The target was a ThuA-like domain-containing protein from Actinomycetota; the sequence used here may be only one domain of it.

Target sequence: MTVDSALIVAGGSHGHDFPATAQALAGVLRDHGLAVDIVDEPDEAWSAMLDRPEPYGMLAVNGLRFGMTHPRYNALRDRWAYRTPPAADAALDRHLAAGSSVFSVHTGCICFDDWDRWSRVLGRQWSWDEQRLSWHPELAPIRVEPAESLGDPFQIVDEVYTDMIDLSDVDVLARCSGQPVVWTRHEAASRVGVTTVGHGVDTYENDSYRRLLDGLVGWLVNG

The site was built mostly from loops. One stretch held H70, P71, R72 and Y73, with A75 and L76 on the helix that followed. Another ran from L133 through S134, W135, H136 and P137 to E138. S13 and H14 lay on a third loop, and A140 and I142 on strands. The surface was therefore mixed: aromatic and greasy patches at W135, Y73, P71, P137 and L76, a positive charge at R72 and a negative one at E138.

The binder was a 93-residue helical miniprotein.

Starting design: MRELLKQLTPKMLEALGDVDVEEIAEEVQEAQDDSPPPEAAQIELRAVAELREWLEVAVEAVEDSDDEEKRELIKQALELVKKEERRAREAAQ

The predicted pose of the binder on its target:
Amino acid sequence: MTVDSALIVAGGSHGHDFPATAQALAGVLRDHGLAVDIVDEPDEAWSAMLDRPEPYGMLAVNGLRFGMTHPRYNALRDRWAYRTPPAADAALDRHLAAGSSVFSVHTGCICFDDWDRWSRVLGRQWSWDEQRLSWHPELAPIRVEPAESLGDPFQIVDEVYTDMIDLSDVDVLARCSGQPVVWTRHEAASRVGVTTVGHGVDTYENDSYRRLLDGLVGWLVNG
Amino acid sequence: MRELLKQLTPKMLEALGDVDVEEIAEEVQEAQDDSPPPEAAQIELRAVAELREWLEVAVEAVEDSDDEEKRELIKQALELVKKEERRAREAAQ
């Protein structure tokens, strides 16, 4: 059995311990047999994806990097704003042509707001439109409701991303308060998975969530 | 939001700088006045959550500042907003 490989793009601004959650995510992926590389800058990710002789089998994004054009981010913009370069498109082209999977974790769906393709690959978009701005309540105990065949409802302490825009049909694996929180889709030959929970390492320690996550990761790796 | 305005001190409001909490509270009240009670509760929750995001950014922005009083005032304001958000969330349930 050939061991497959994944690249985690971590790092980002406020309110998160990305080093810790990136390591928790890496642990899950390694349990599924993947060799895992972690980078903290998206530009390092695109370079690694383009320069590696064999394509990664999975790109996972658990970071928070976006344009920060909304006025509330003025104080962070100089340090944290990110403008997606043409290299990102080239890297994703190579990745998808190889049939490699894409996995967006928590804040990953907020990333790369200047790159419409990212949201189209994920199937749902974090909106920065003032008339429909996506948002989330504070960390709190929330009730995750898996699809009927995937298990019983369970509780974690996390955030519910709310008022995201639907861009395509997705297969919703779990909801919270009516909002999709775990879903899948296909982008050509590539499998795409998204989980919008995973704010802290505590979420990875919940047995029911871990079971759902293991099912998702297994599907992303093997089909 | 009006309850939150009673709890924020003048020093906290000064430390927040660009955030006009009074204007936000007025805009929220106007939107609530035009809405049925379930929608009005959701409007309140969203507004407090958006103010919390401003303050989480502000905490990050001053983390490396030598001005310990400002850092503490912003952290205290964030905790007050979080408390109000929990109250708003319970009211919206």

Its helix 4 carried most of the contacts. L45, R46 and A49 lay against W135, R52 reached H136 and E138, and E53, W54, V57 and E60 covered the R72, Y73 and L76 side. Helix 5 added K82, E85 and R89 around P137 and E138. Everything below, structures and rankings alike, came from computation; nothing was measured in an assay. Each candidate was a change to the working design, meaning the best one so far.

## Candidate 1: A31->D

The mutation A31->D put a negative charge in place of a small methyl group on helix 3. It was predicted to be harmless, leaving binding about the same, and the working design stayed as it was. Neither A31 nor D31 held a steady contact with the target. Binder R89 additionally touched target A140 in the new model, with no visible benefit. A position this far from the interface probably had little direct say in binding.

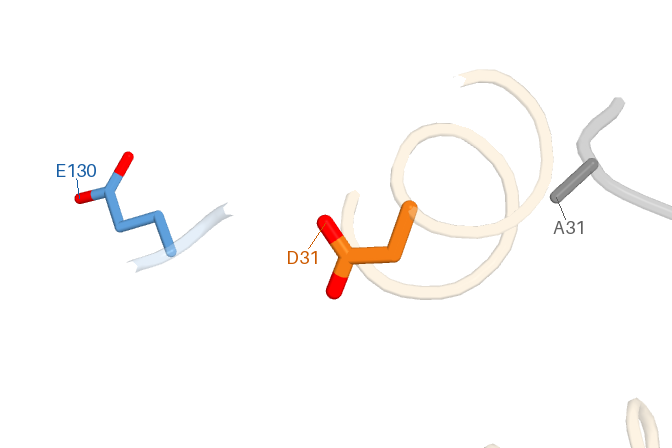
The A31->D mutation near target E130, with the old side chain in gray, the new one in orange and the target residue in blue. Throughout, dashed lines are the polar contacts of just the one model drawn; some don't hold up in repeat predictions, and the text doesn't count them.

## Candidate 2: D34->R/Q42->D

D34->R reversed a charge on helix 3, while Q42->D introduced one at the start of helix 4. Together they left predicted binding essentially level, and neither was carried forward. Residue 34 made no lasting contact before or after. Q42 had only grazed target W135, and D42 lost even that. The touch was probably too slight to matter.

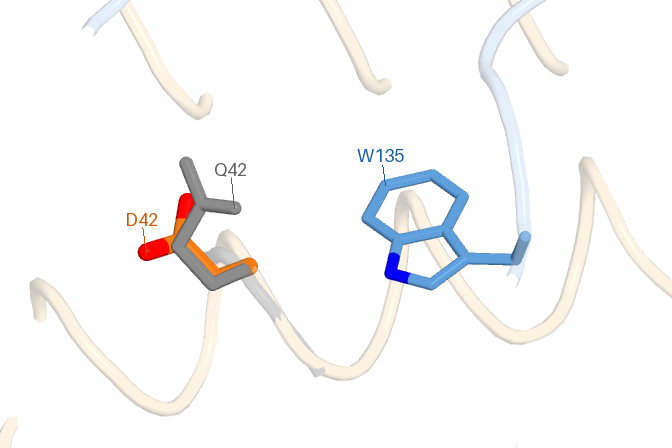
The Q42->D mutation beside target W135.

## Candidate 3: V57->N

V57->N replaced a greasy side chain in the middle of helix 4 with a polar one of similar size. The modelled interface deteriorated sharply, and V57 was kept. V57 had rested on target H14, Y73 and L76. N57 still touched Y73 and L76, and it gained hydrogen bonds to H14 and to the backbone of R72. Nearby, binder E60 picked up new polar contacts with H14 and W80. More hydrogen bonds thus came with a much worse prediction, perhaps because a polar group was a poor match for the greasy surface of Y73 and L76.

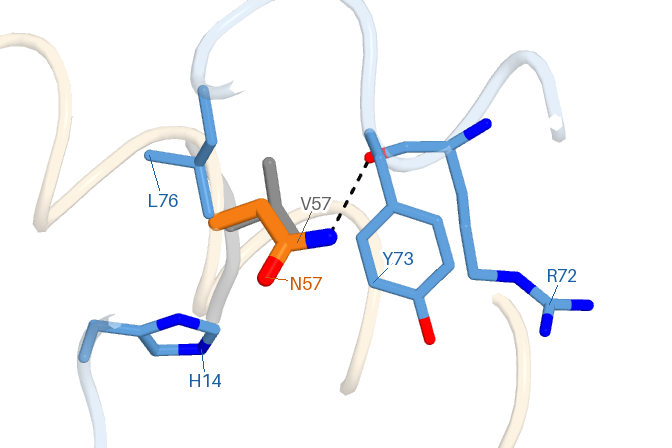
The V57->N mutation against target H14, R72, Y73 and L76.

## Candidate 4: R46->Q/A61->H

R46->Q removed a positive charge from helix 4, and A61->H placed a larger ring further along the same helix. Predicted binding was far weaker, so the working design did not change. R46 had lain on target W135, bonded to the backbone of L133 and paired with the negative D163; A61 had only brushed A75 and L76. The model no longer settled on a reliable bound arrangement, so there were no new contacts to compare. Q cannot form a salt bridge, which may have contributed, but the two mutations were not separated.

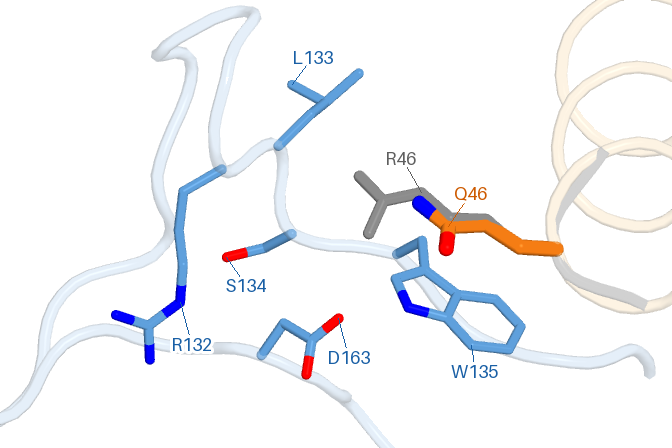
The R46->Q mutation, laid onto the earlier pose, near target R132, L133, S134, W135 and D163.

## Candidate 5: K82->R

K82->R exchanged one positive side chain for another on helix 5. Predicted binding hardly moved, and K82 remained. K82 had lain along target E138, and R82 did the same while also forming a salt bridge with it. Since both residues carry a positive charge, either one plausibly suited the negative E138.

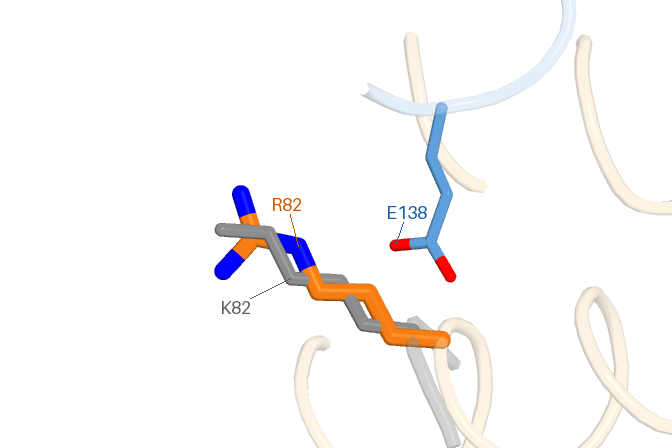
The K82->R mutation beside target E138.

## Candidate 6: E53->F

E53->F traded a negative, hydrogen-bonding side chain on helix 4 for a flat aromatic one. Predicted binding was stronger, and F53 entered the working design. E53 had bonded to target H14 and Y73 and lain against R72. F53 gave up those bonds, kept R72 and spread onto W135 and H136. An aromatic ring probably suited this ring-rich patch better than a charge did. In the same model, binder E50 formed a salt bridge with R72, and V57 touched R72 as well.

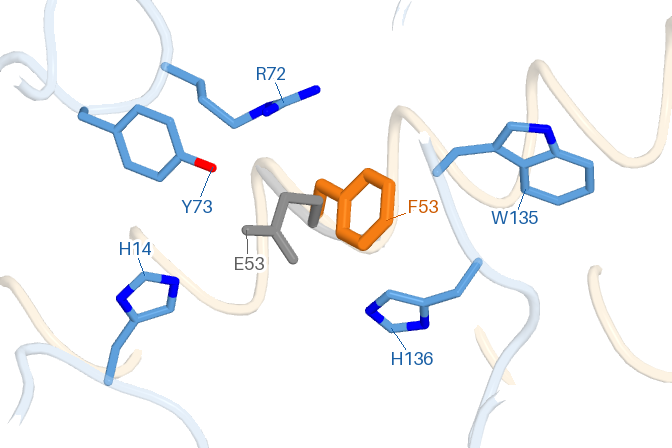
The E53->F mutation among target H14, R72, Y73, W135 and H136.

## Candidate 7: K70->L

K70->L swapped a positive charge for a greasy side chain on helix 5. The change was predicted to be harmless but no help, and K70 was retained. Neither version met the target, so the interface gave little reason to expect a difference.

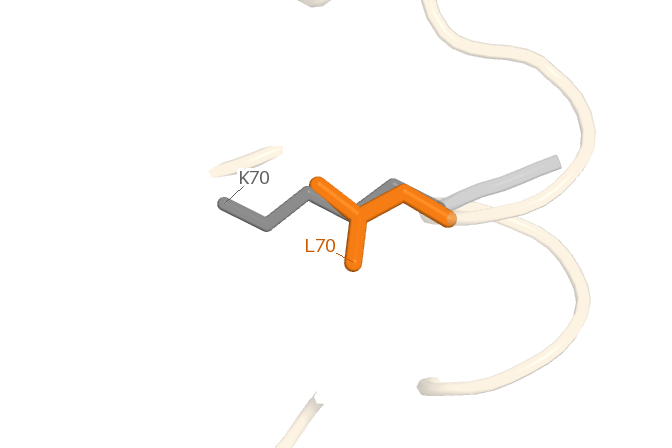
The K70->L mutation, with no target residue close enough to be drawn.

## Candidate 8: V19->L

V19->L made a greasy loop residue slightly larger. The modelled interface neither improved nor deteriorated, and V19 stayed for the time being. This residue also sat away from the target in both versions, and the mutation kept its greasy character.

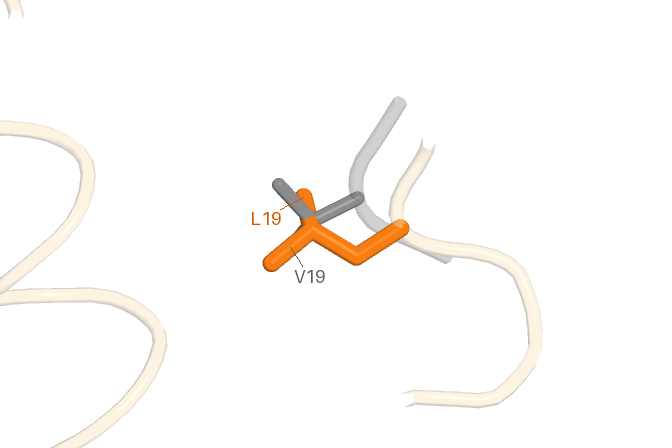
The V19->L mutation, with no target residue close enough to be drawn.

## Candidate 9: E50->L/R52->L

E50->L and R52->L replaced two charged side chains on helix 4 with greasy ones. The pair was predicted to be very harmful, and both charges were kept. E50 had been paired with target R72, while R52 had bonded to the backbone of H136 and lain against E138. With both changed, the model gave no dependable bound pose. Leucine can make neither salt bridges nor side-chain hydrogen bonds, a likely part of the loss, though the candidate could not show which position mattered more.

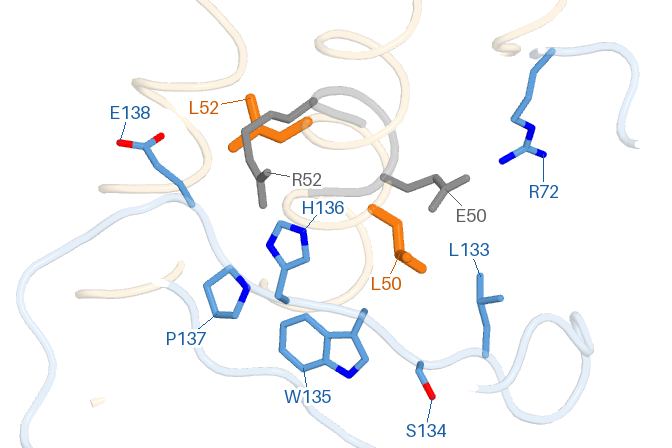
The E50->L and R52->L mutations near target R72, L133, S134, W135, H136, P137 and E138.

## Candidate 10: E60->A

E60->A cut a charged side chain near the end of helix 4 down to a methyl group. Predicted binding was about the same, and E60 was kept. E60 had touched target S13, H14 and L76; A60 reached only L76. V57 also lost its touch on R72. The contacts at S13 and H14 seemed to contribute little, since the prediction held without them.

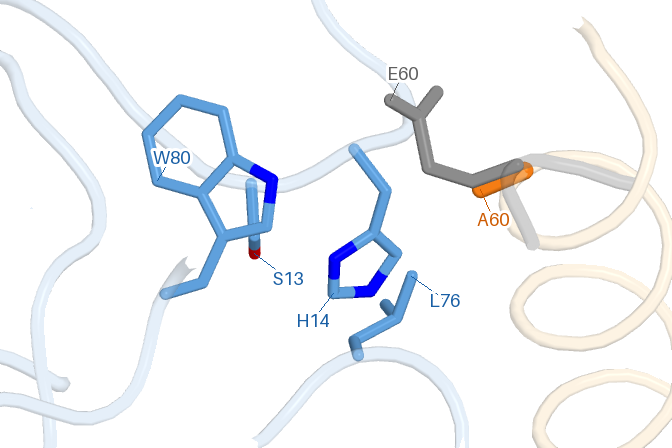
The E60->A mutation near target S13, H14, L76 and W80.

## Candidate 11: E85->Q

E85->Q kept the side chain's size on helix 5 but removed its negative charge. Predicted binding fell heavily, and E85 stayed. E85 had bonded to the backbone of target E138 while its charge sat close to that residue's like charge. Neutralizing it might have been expected to ease repulsion, yet the model lost its confident pose. Q can also hydrogen bond, so the contacts did not really explain the size of the drop.

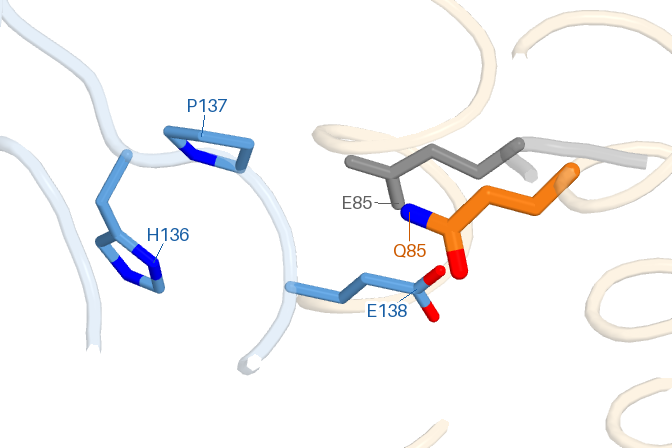
The E85->Q mutation near target H136, P137 and E138.

## Candidate 12: W54->F/A88->L

W54->F shrank an aromatic side chain on helix 4, and A88->L enlarged a greasy one on helix 5. Together they made no real difference to predicted binding, and the working design was unchanged. W54 had covered target P71 and R72, whereas F54 held no steady contact, and V57 let go of R72. Residue 88 was clear of the target throughout. The W54 contacts therefore looked dispensable, unless A88->L made up for their loss in a way the contacts did not show.

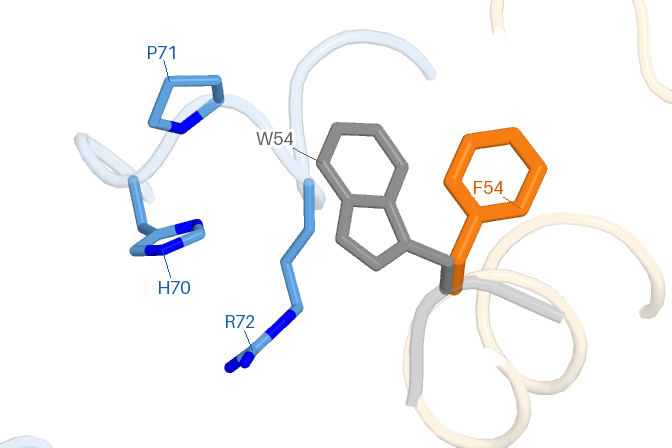
The W54->F mutation near target H70, P71 and R72.

## Candidate 13: L45->W/K82->H

L45->W placed a large aromatic ring on helix 4, and K82->H put a smaller ring on helix 5. Predicted binding stayed level, and neither mutation was adopted. L45 had lain on target W135; W45 did so too and extended to P137. H82 replaced K82's contact with E138 by a hydrogen bond. Around them, binder R89 gained a salt bridge with E138 but left P137 and the E138 backbone, while R86 lost its own salt bridge with E138. Gains and losses may simply have offset each other.

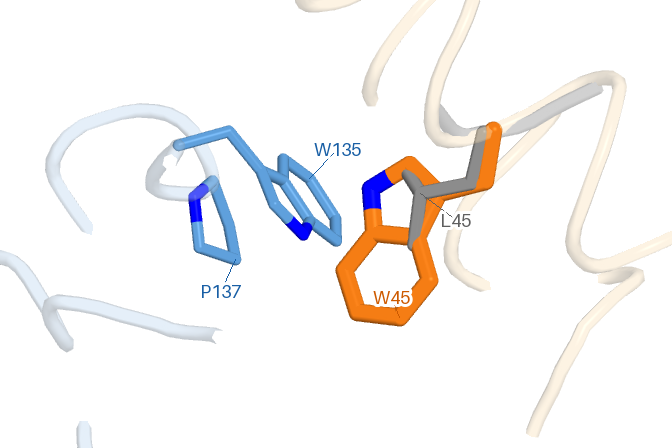
The L45->W mutation near target W135 and P137.

## Candidate 14: V57->Q/K82->V

V57->Q made the central helix 4 position polar, and K82->V removed a positive charge from helix 5. Predicted binding was much weaker, and both original residues remained. V57 had rested on target R72, Y73 and L76, and K82 on E138. No trustworthy pose emerged for the pair. The result agreed with the earlier drop for V57->N, again suggesting that a polar side chain fitted poorly here, but K82->V may have shared in the damage.

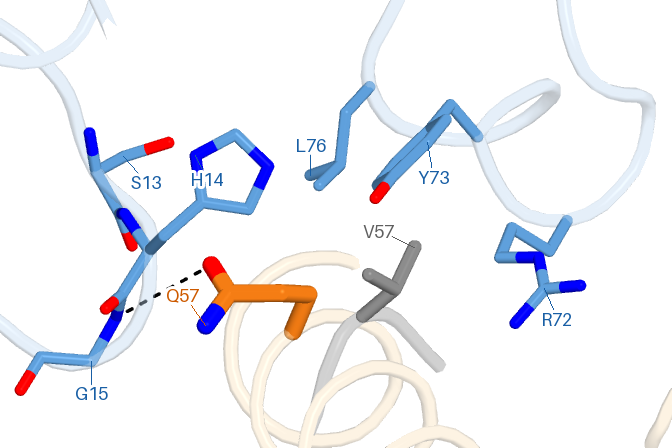
The V57->Q mutation near target S13, H14, G15, R72, Y73 and L76.

## Candidate 15: K11->E/V19->L

K11->E reversed a charge on helix 2, and V19->L returned, this time with a partner. Predicted binding improved, and both mutations joined the working design. Neither residue met the target before or after, so the contacts offered no explanation. V19->L had made no difference alone, which pointed toward K11->E or the combination, but K11->E was never tried by itself.

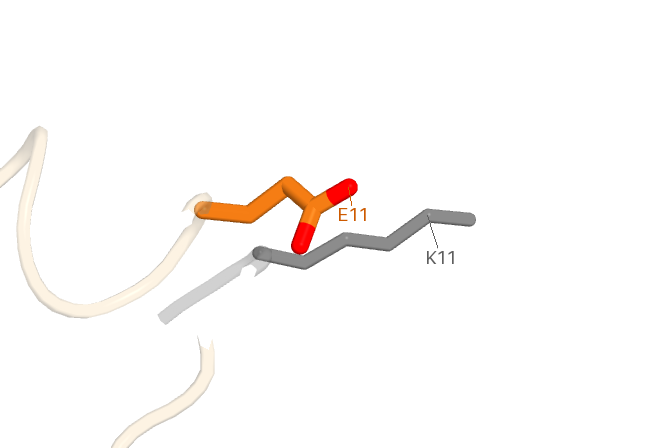
The K11->E mutation, with no target residue close enough to be drawn.

## Candidate 16: E50->L/F53->Y

E50->L again removed the negative charge facing target R72, and F53->Y added a hydroxyl group to the aromatic ring. The modelled interface deteriorated badly, and neither mutation was kept. E50 had formed a salt bridge with R72, and F53 had covered R72, W135 and H136. No reliable pose remained. Losing the charge pair was a plausible cause, as E50->L had also been present in the earlier failure with R52->L, but it was never tested alone.

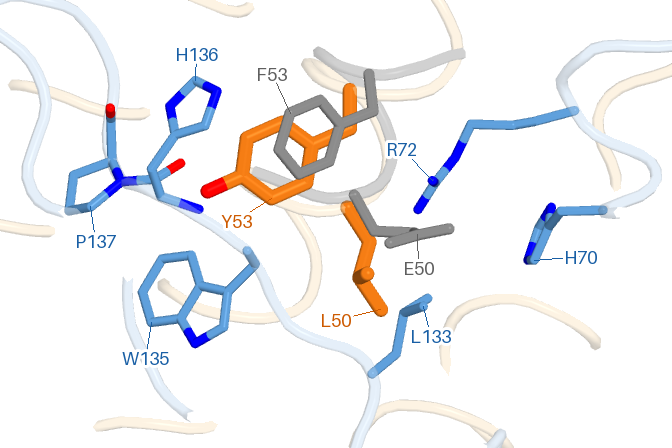
The F53->Y and E50->L mutations, laid onto the earlier pose, near target H70, R72, L133, W135, H136 and P137.

## The final design

The best design was the one carrying E53->F, K11->E and V19->L. Its predicted binding was far stronger than the starting design's, with a confident modelled interface.

Final design: MRELLKQLTPEMLEALGDLDVEEIAEEVQEAQDDSPPPEAAQIELRAVAELRFWLEVAVEAVEDSDDEEKRELIKQALELVKKEERRAREAAQ

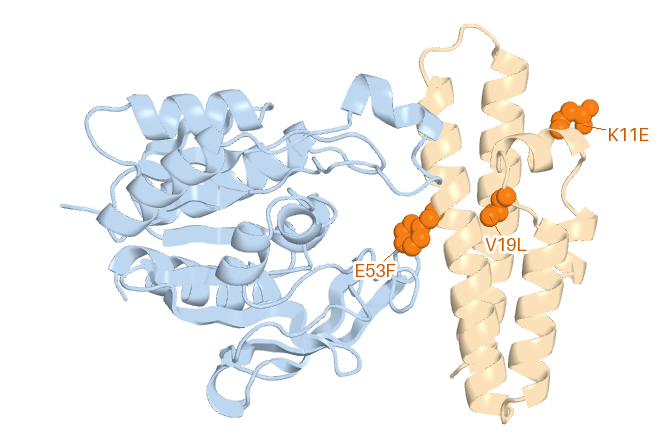
The whole final complex, with the target in pale blue, the binder in pale orange and the side chains that differ from the start as orange spheres.

## What this target wants from a binder

The predictions favored a helix lying across W135, R72, Y73 and L76, with a second helix reaching P137 and E138. Position 57 called for a greasy side chain over Y73 and L76: N was harmful alone, and Q failed in company. Position 53 favored aromatic F over E beside R72, W135 and H136; Y was tried only alongside E50->L, so it remained unsettled.

Charge mattered at several spots. A negative residue at 50 matched R72, and positive ones at 46 and 52 suited the W135 to E138 loop, though their losses were seen only in pairs. E85 was best left alone, even beside the negative E138. At 82, K and R served equally well, and H was tolerated together with L45->W.

Positions 45, 54 and 60 appeared more forgiving, with the first two tested only in pairs. The things to avoid were polar replacements at 57 and the loss of charge at 85, along with casual removal of the charges at 46, 50 and 52. Finally, K11->E with V19->L showed that predicted binding could shift through residues far from the target, for reasons the contacts did not reveal.